The target is a DUF4760 domain-containing protein from Actinomycetes, possibly a single domain of it: MVLSLYAFIHSRRKDKRDLFLRMHEQLVSPDKQRGRRLIYDMAATGRSVDDLTADEYEAINNALAYLDVLGVYYNNRYIRREDVMEMWALPIVRLMQAARPFLEHRDENQGTPVWPRLRNLAEDAQRYLRHNDIPVRPVTSLRGPSNP

The starting antibody Fv, with its heavy chain (HC) and light chain (LC) each numbered sequentially: VH: DVQLQESGPSLVKPSQTLSLTCSVTGDSVSKGKWSWIRKFPGNRLEYMGYVNKSGNAHYNPSLKSRISITRDTSKNQYYLDLNSVTTEDTATYYCANHDLDYWGQGTLVTVSA VL: DIVLTQSPATLSVTPGNSVSLSCRASQSVLNSLHWYQQKSHESPRLLIKAASTLESGIPSRFSGSGSGTDFTLSINSVETEDFGMYFCQQDLFYPVTFGGGTKLEIK

A model of the two together, with the target as the first chain:
């Protein structure tokens, strides 16, 4: 009986770890990285959403939509929240700041705020960053004298 | 019921170090994050920095390393040291918690020859 | 640093009327924008946190709205005790910054 409960608890922890690794692999896939790079490029250059090609629009949309899926799993504790925050809190907050014109465009088209789970995840990420003394740099740092 | 109280000199000469103490009651200094803010003549507020739960300090870059924020958990106090002051450092100085929902009453420090 | 621009600099109002105070951020601060009141010879007092959350003990005639770069503090039916300075503050980006303030005064 005790050994059966122990095995069950270990199986649940393994499932959460495996699921997090699978989601992380999707988040860092080339197409998601391209979508995120396009968001940062728009913020740095002031490029309008209206000037995006269909392919660029879809790349941005897919990157944000998958982070909304991450928000679902985060909210329901299907994955460990601490792991999401350690790996993604800063990227999510920076991305949400940079993506504001795209989010406004999507909100207007839908008539209500899009990606509510991503927005909630970003709020938790802001709290995590403040709790852990992790500074957030403005997007304009891309125009600095040195940009890694 | 957290209360903060600033104490220290009201007059400091140019080139000296401005040193202030914040006494905290109703909470433990070791369990929170604690800030210093100043208000210049003309109502401009400047966030100066804070000390975190581990005792590590984080400073506004505008103060260019002339600032030091420290704490003494046994006295339940934290401190501001601002080196090499000029008349431009004349301000009302506030201690506050990190979230800035609890503030001291403020203390006016004048920097004058 | 993130610049918070408050407008107008001075707002004259007759008690009983309603007013709106504006705060514009130089970059999106998401909802990490907070509102303070400071009366003469007092410490700043937190009114609204996280753009729209009314702090405990603050009268319901105060409300906050906005997100991103454009934020508004509204006071319905201004009372004589409401006159003083109002500041917005952001804490998304390091360092924390404050707006230049709006003075609310009796007309």
């Amino acid at each position: 009986m005790v050994l059966s409960l122990y095995a069950f608890i270990h199986s649940r922890r393994k499932d959460k770890r495996d699921l997090f690794l699978r989601m992380h692999e999707q988040l860092v896939s080339p197409d998601k990285q391209r979508g995120r790079r396009l968001i940062y490029d728009m913020a740095a250059t002031g490029r309008s959403v209206d000037d995006l090609t269909a392919d660029e629009y879809e790349a941005i949309n897919n990157a944000l939509a998958y982070l909304d899926v991450l928000g679902v799993y985060y909210n329901n504790r299907y994955i460990r929240r601490e792991d999401v925050m350690e790996m993604w809190a800063l990227p999510i907050v920076r991305l949400m700041q940079a993506a504001r014109p795209f989010l406004e465009h999507r909100d207007e088209n839908q008539g209500t705020p899009v990606w509510p789970r991503l927005r909630n995840l970003a709020e938790d990420a802001q709290r995590y960053l403040r709790h852990n003394d992790i500074p957030v740099r403005p997007v304009t740092s891309l125009r600095g004298p040195s940009n890694p | 019921d957290v209360q903060l109280q600033e104490s220290g000199p009201s007059l400091v000469k140019p080139s000296q170090t401005l040193s202030l103490t914040c006494s905290v009651t109703g909470d433990s200094v070791s369990k929170g994050k604690w800030s210093w803010i100043r208000k210049f003549p003309g109502n401009r507020l400047e966030y100066m920095g804070y000390v975190n739960k581990s005792g590590n300090a984080h400073y506004n870059p505008s103060l260019k390393s002339r600032i030091s924020i420290t704490r003494d958990t046994s006295k339940n106090q934290y401190y501001l040291d601002l080196n090499s002051v000029t008349t431009e450092d004349t301000a009302t100085y506030y201690c506050a918690n990190h979230d800035l929902d609890y503030w001291g009453q403020g203390t006016l420090v004048t920097v004058s020859a | 640093d993130i610049v918070l621009t408050q407008s107008p600099a001075t707002l004259s109002v007759t008690p009983g009327n309603s007013v709106s105070l504006s705060c514009r951020a130089s970059q999106s601060v998401l909802n990490s924008l907070h509102w303070y009141q400071q009366k003469s010879h007092e410490s700043p007092r937190l009114l609204i946190k996280a753009a729209s959350t009314l702090e405990s003990g603050i009268p319901s005639r105060f409300s906050g709205s906005g997100s991103g770069t454009d934020f508004t503090l509204s006071i319905n039916s201004v009372e004589t005790e409401d006159f003083g300075m109002y500041f917005c503050q952001q804490d998304l980006f390091y360092p924390v910054t404050f707006g230049g303030g709006t003075k609310l005064e009796i007309k």

All structures and binding effects here are computed, not measured.

Once HC Y50D + LC V29T is introduced, the binder is predicted to grip the target far more loosely than the starting design does. HC Tyr50 originally packs against target Asp133 and hydrogen-bonds to it, while LC Val29 only grazes target Gln126. The mutant has no reliable placement. Putting one carboxylate beside another is a plausible cause, though neither mutation is tested alone.

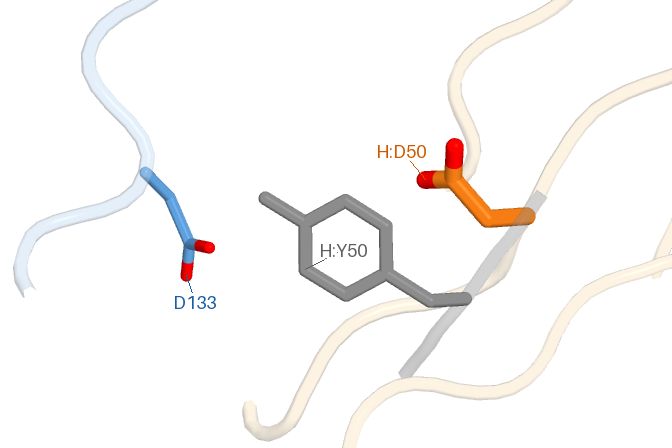
HC Y50D beside target Asp133, with the old side chain gray, the new one orange and target residues blue. Only one of the repeated predictions is pictured each time, with dashes for its possible hydrogen bonds; only those that persist from model to model count as bonds in the text.

For LC S28N + L92I + F93Y, the computed verdict is strongly unfavorable. In the starting design, LC Ser28 rests on target Gln97 and Arg100, LC Leu92 on target Val93 and Gln126, and LC Phe93 on target Gln97 and Val136 through Pro138. The substitutions look conservative, but the model cannot place the mutant confidently, so no culprit emerges.

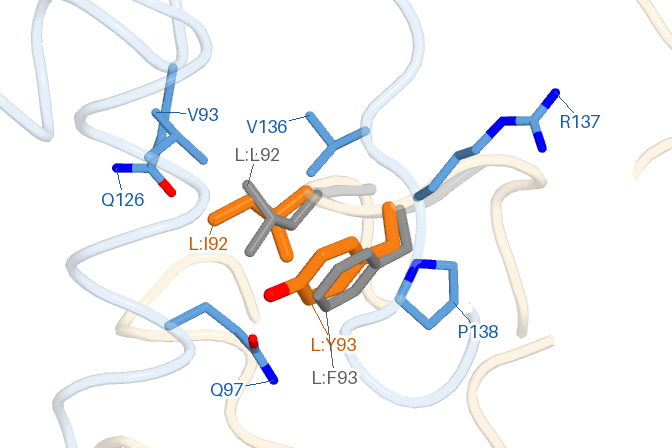
LC F93Y and L92I overlaid on the earlier pose, near target Val93, Gln97, Gln126 and Val136 through Pro138.

According to the structural model, LC F93L sharply decreases binding. Leucine keeps the hydrophobic character of the ring that lies against the target's Val136 to Pro138 loop, yet the binding mode becomes uncertain. Hydrophobicity alone is evidently not enough here, and shape may matter.

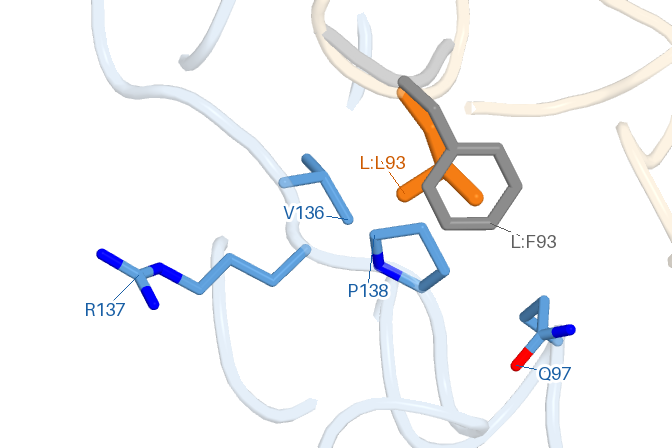
LC F93L overlaid on the earlier pose, with target Gln97, Val136, Arg137 and Pro138.

The HC H58K + LC L92M + LC F93D mutant looks like a large step backward in the prediction. Lysine might pair with target Asp133, which HC His58 touches, but no dependable pose shows this. Aspartate at LC 93 would also put a charge against target Val136 and Pro138, a likely cost that cannot be separated from the other mutations.

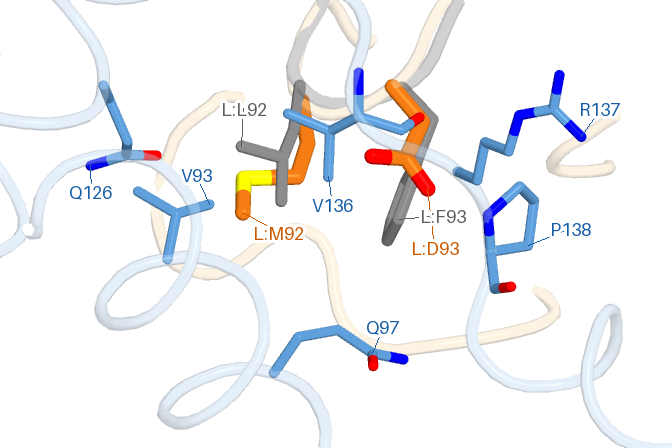
LC F93D and L92M overlaid on the earlier pose, near target Val93, Gln97, Gln126 and Val136 through Pro138.

With LC D91T, the expected grip is far looser than the starting design's. LC Asp91, in CDR-L3, packs against target Arg130 and forms a salt bridge with it. Neutral threonine cannot keep that charge pair, and in this background the model finds no convincing complex.

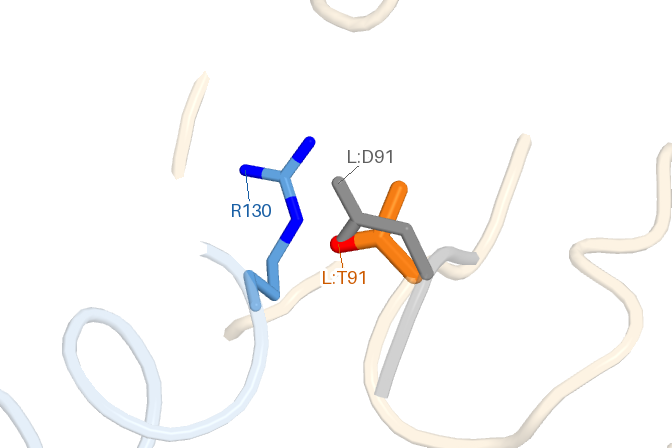
LC D91T overlaid on the earlier pose beside target Arg130.

Looking at HC Y50L + LC S28L + LC D91E, the predicted verdict is heavily unfavorable. Leucine removes the HC Tyr50 hydroxyl that bonds to target Asp133, and LC 28 gains bulk beside target Gln97 and Arg100. Glutamate keeps the charge facing target Arg130 but lengthens its reach. Without a trustworthy pose, any of these could be responsible.

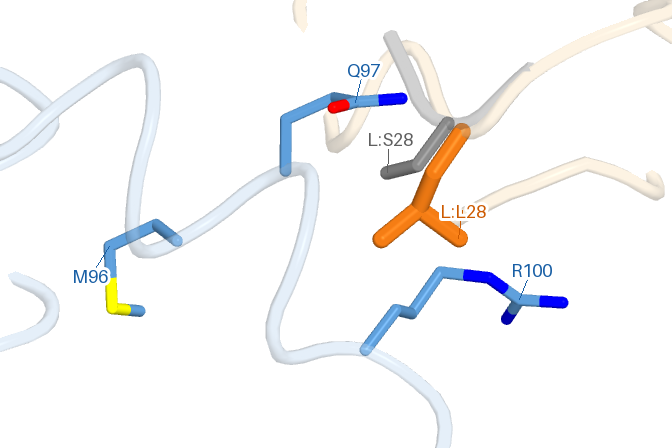
LC S28L overlaid on the earlier pose, with target Met96, Gln97 and Arg100.

In the model, HC H98T greatly decreases binding. HC His98, in CDR-H3, makes only glancing contact with target Arg130, yet the threonine mutant has no settled placement. So faint a contact does not explain the size of the loss.

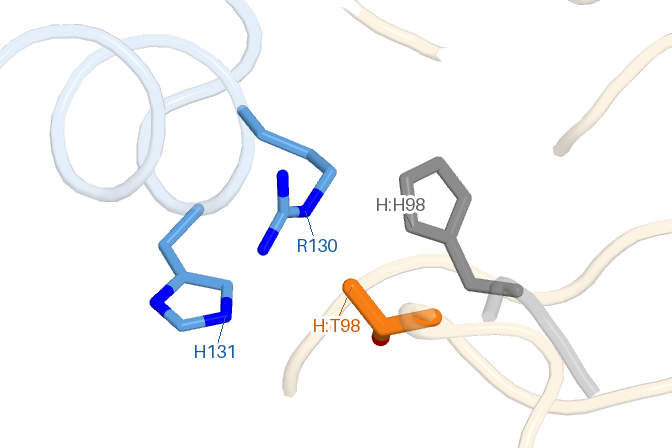
HC H98T near target Arg130 and His131.

The LC L92F mutant looks like a major predicted setback. LC Leu92 fits against target Val93 and Gln126, and a rigid ring may be the wrong shape for that helical surface. The mutant's pose is too uncertain to confirm this, and the starting design remains the best design so far.

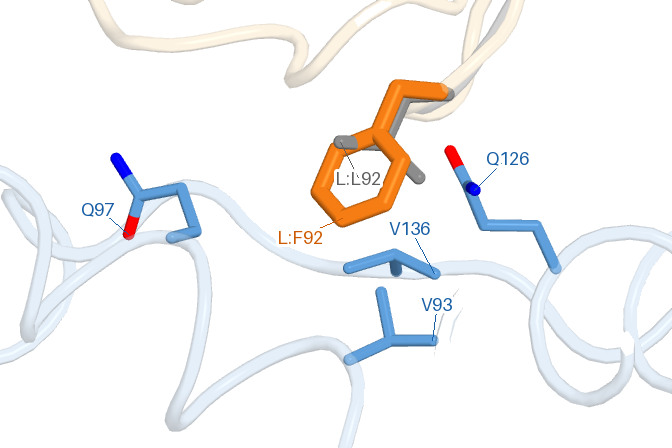
LC L92F overlaid on the earlier pose, with target Val93, Gln97, Gln126 and Val136.

Once HC H58F + H98F is made, the binder is predicted to grip more tightly. HC Phe58 packs on target Asp133 as histidine did, while HC Phe98 turns a marginal touch on target Arg130 into real packing. Aromatic faces suit arginine, so this may drive the gain, although the mutations are not separated. The LC Ser67 backbone also gains a hydrogen bond to target Arg100, and LC Gln27 loses one to target Thr140. Both mutations carry forward in the best design so far.

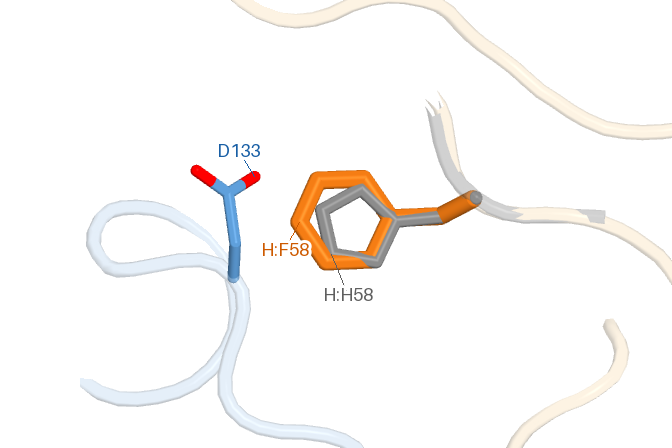
HC H58F beside target Asp133.

For LC Y94S, the computed binding verdict is neutral. Serine, like tyrosine, touches target Pro135 and keeps a backbone-to-backbone hydrogen bond with target Val136. That bond needs no particular side chain, which may be why the ring is dispensable. The mutation is not kept at this point.

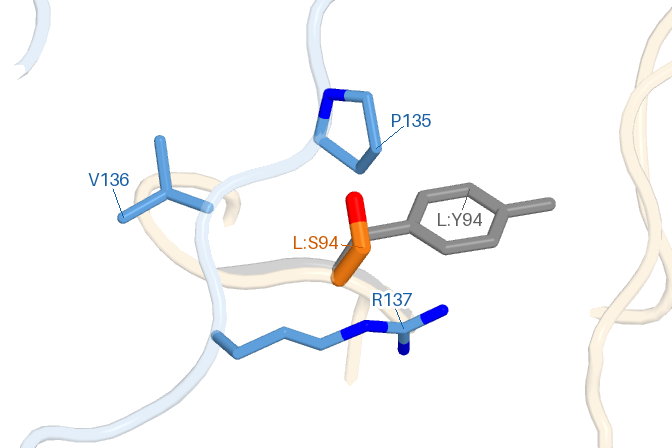
LC Y94S with target Pro135, Val136 and Arg137.

According to the model, LC S28Q + S32Y + Y94Q decreases binding substantially. LC Gln28 adds packing and a backbone hydrogen bond at target Gln97, but LC Tyr32 merely leans on target Gln126, where serine made a hydrogen bond. LC Gln94 retains target Pro135 and loses the backbone bond to target Val136. LC Gln27 also loses its bonds to target Gln97 and Val139, and LC Leu30 slips off target Gln126. The added packing apparently cannot repay these losses.

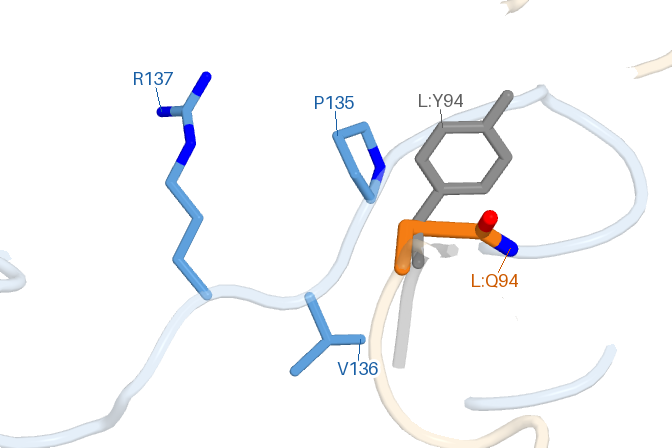
LC Y94Q with target Pro135, Val136 and Arg137.

The LC D91T + Y94S + V96S mutant looks like a predicted improvement and becomes the best design so far. LC Thr91 packs on target Arg130 without the salt bridge. LC Ser94 lets go of target Pro135 but holds the backbone bond to target Val136, and LC Leu30 gains target Val93. LC 96 makes no lasting contact before or after.

D91T was very costly alone in the starting design, so context matters. HC Phe98 may now help hold target Arg130, or the accompanying serines may reshape CDR-L3, but no single mutation can take the credit.

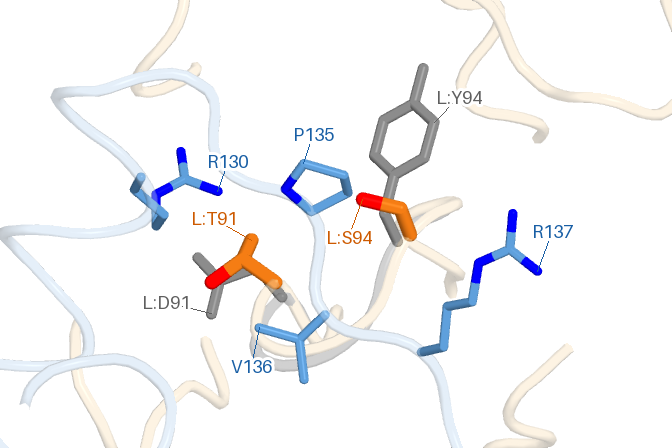
LC Y94S and D91T with target Arg130, Pro135, Val136 and Arg137.

With LC F93V, the binder is expected to grip more tightly than the best design so far, and the mutation is kept. Valine still packs on target Val136, Arg137 and Pro138 but vacates target Gln97, which gains packing from LC Leu92 and a backbone hydrogen bond from LC Ser28. LC Gln27 loses its bond to that glutamine, and LC Ile2 leaves target Pro138. The compact side chain may let its neighbors settle better. Leucine's earlier loss could reflect either its different branching or the different background.

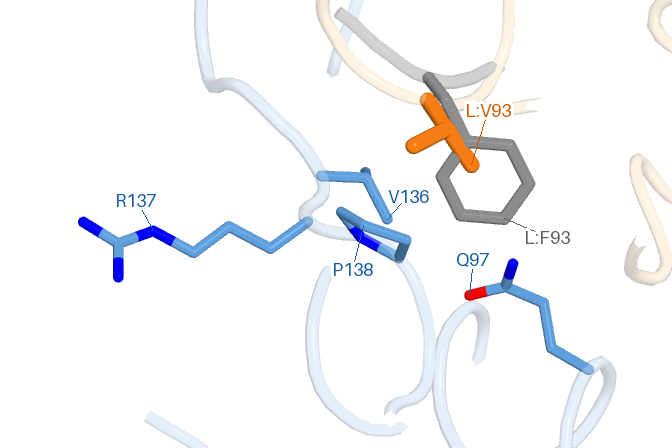
LC F93V with target Gln97, Val136, Arg137 and Pro138.

Looking at HC F98W + LC L92I, the modelled verdict is strongly unfavorable. Tryptophan still packs on target Arg130, but LC Thr91 no longer does. Isoleucine keeps target Val93 and Gln126 while trading target Gln97 for Val136. The larger ring may crowd the arginine site, or the new branching may fit less well, and this trial cannot distinguish the two.

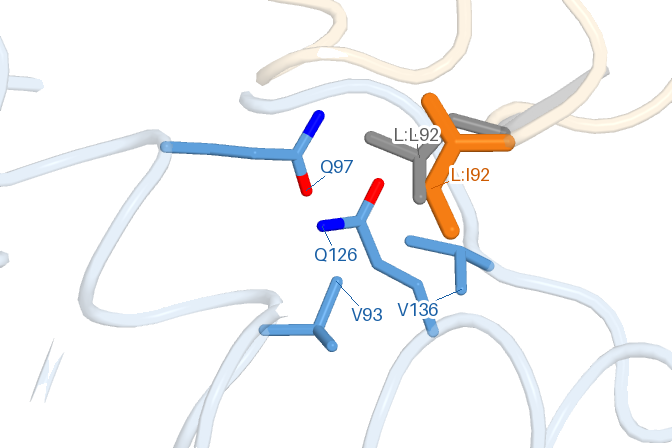
LC L92I with target Val93, Gln97, Gln126 and Val136.

The structural model says that HC F98V decreases binding. Valine makes no stable contact where phenylalanine covered target Arg130. The arginine also loses its salt bridge with HC Asp99 and its packing with LC Thr91, while LC Val93 leaves target Val136. This suggests that the ring positions the arginine for its other partners, which is consistent with threonine's poor showing here.

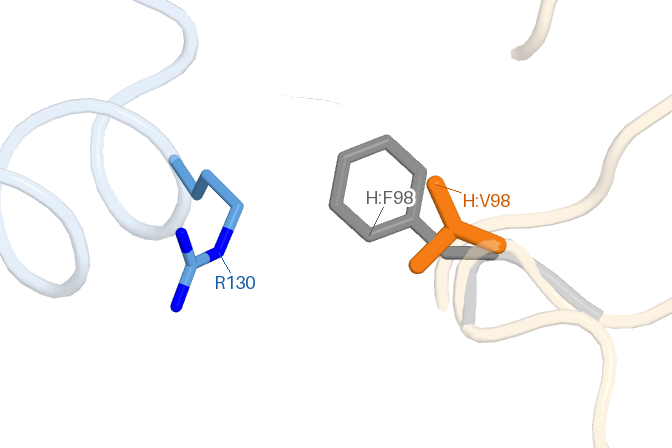
HC F98V beside target Arg130.

The LC L30W + N31A + S94N mutant looks like a big step backward in the computation. LC Leu30 spans target Val93, Met96, Gln97 and Gln126, whereas tryptophan keeps only Met96 and reaches toward target Leu103. Alanine removes the LC Asn31 hydrogen bond to target Gln126, and LC Thr69 loses contact with target Arg100. LC Asn94 keeps the backbone bond and regains target Pro135, so the damage more likely lies in CDR-L1.

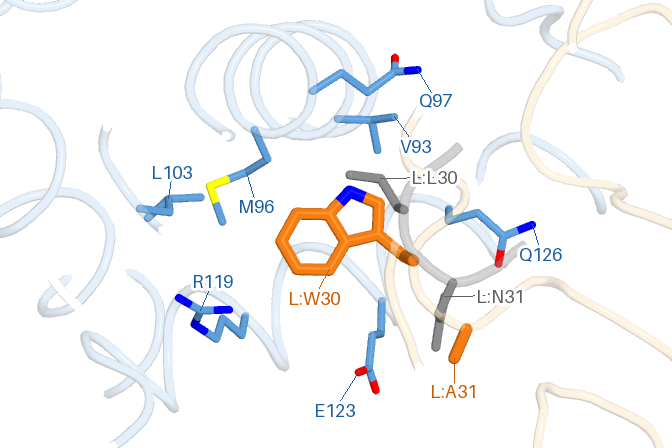
LC L30W and N31A among target Val93, Met96, Gln97, Leu103, Arg119, Glu123 and Gln126.

Once HC F58Y + D99T is made, the predicted grip is far looser than that of the best design so far. Tyrosine adds a hydroxyl near target Asp133, and threonine removes the HC Asp99 salt bridge to target Arg130. With LC Asp91 already gone, losing the remaining acidic partner is a plausible cause, but the pose is unresolved and neither mutation is isolated.

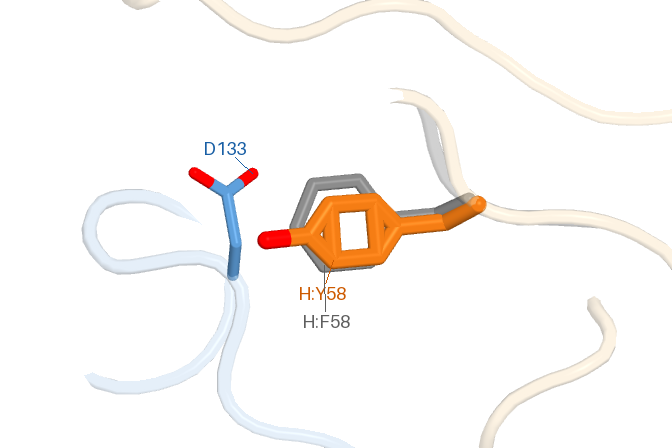
HC F58Y overlaid on the earlier pose beside target Asp133.

The best design overall carries HC H58F + H98F and LC D91T + F93V + Y94S + V96S. It is predicted to bind far better than the starting design, with a confidently modelled interface.

Its sequence is: VH: DVQLQESGPSLVKPSQTLSLTCSVTGDSVSKGKWSWIRKFPGNRLEYMGYVNKSGNAFYNPSLKSRISITRDTSKNQYYLDLNSVTTEDTATYYCANFDLDYWGQGTLVTVSA VL: DIVLTQSPATLSVTPGNSVSLSCRASQSVLNSLHWYQQKSHESPRLLIKAASTLESGIPSRFSGSGSGTDFTLSINSVETEDFGMYFCQQTLVSPSTFGGGTKLEIK

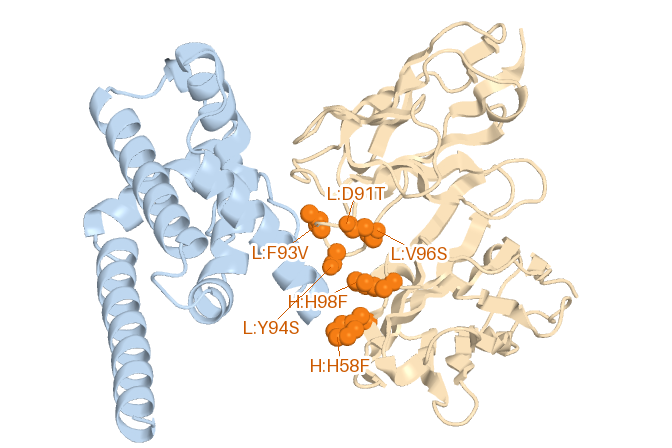
The final complex, with the target pale blue, the binder pale orange and the side chains that differ from the start as orange spheres.

The predictions favor a binder that surrounds the target's Arg130 and Asp133. Arg130 is best served by phenylalanine at HC 98 and an acid at HC 99, and in the final design threonine suffices at LC 91. Asp133 takes a salt bridge from HC Lys33, hydrogen bonds from HC Tyr50 and Asn52, and packing from HC Phe58.

On the target's helices, the favored arrangement has leucines at LC 30 and 92 against the patch around Val93 and Gln97, with small polar residues at LC 31 and 32 bonding to Gln126. Along the target's Val136 to Val139 loop, it has a compact valine at LC 93 and hydrogen bonds to the backbone from LC Gln27 and LC 94, where serine is enough.

The predictions discourage small side chains at HC 98 and a ring at LC 92. On the weaker evidence of combined mutations, they also discourage an acid facing Asp133, extra bulk at LC 30 or 32, and leaving Arg130 without an acidic partner. A mutation that fares poorly in one background may still be worth retesting after its neighbors change.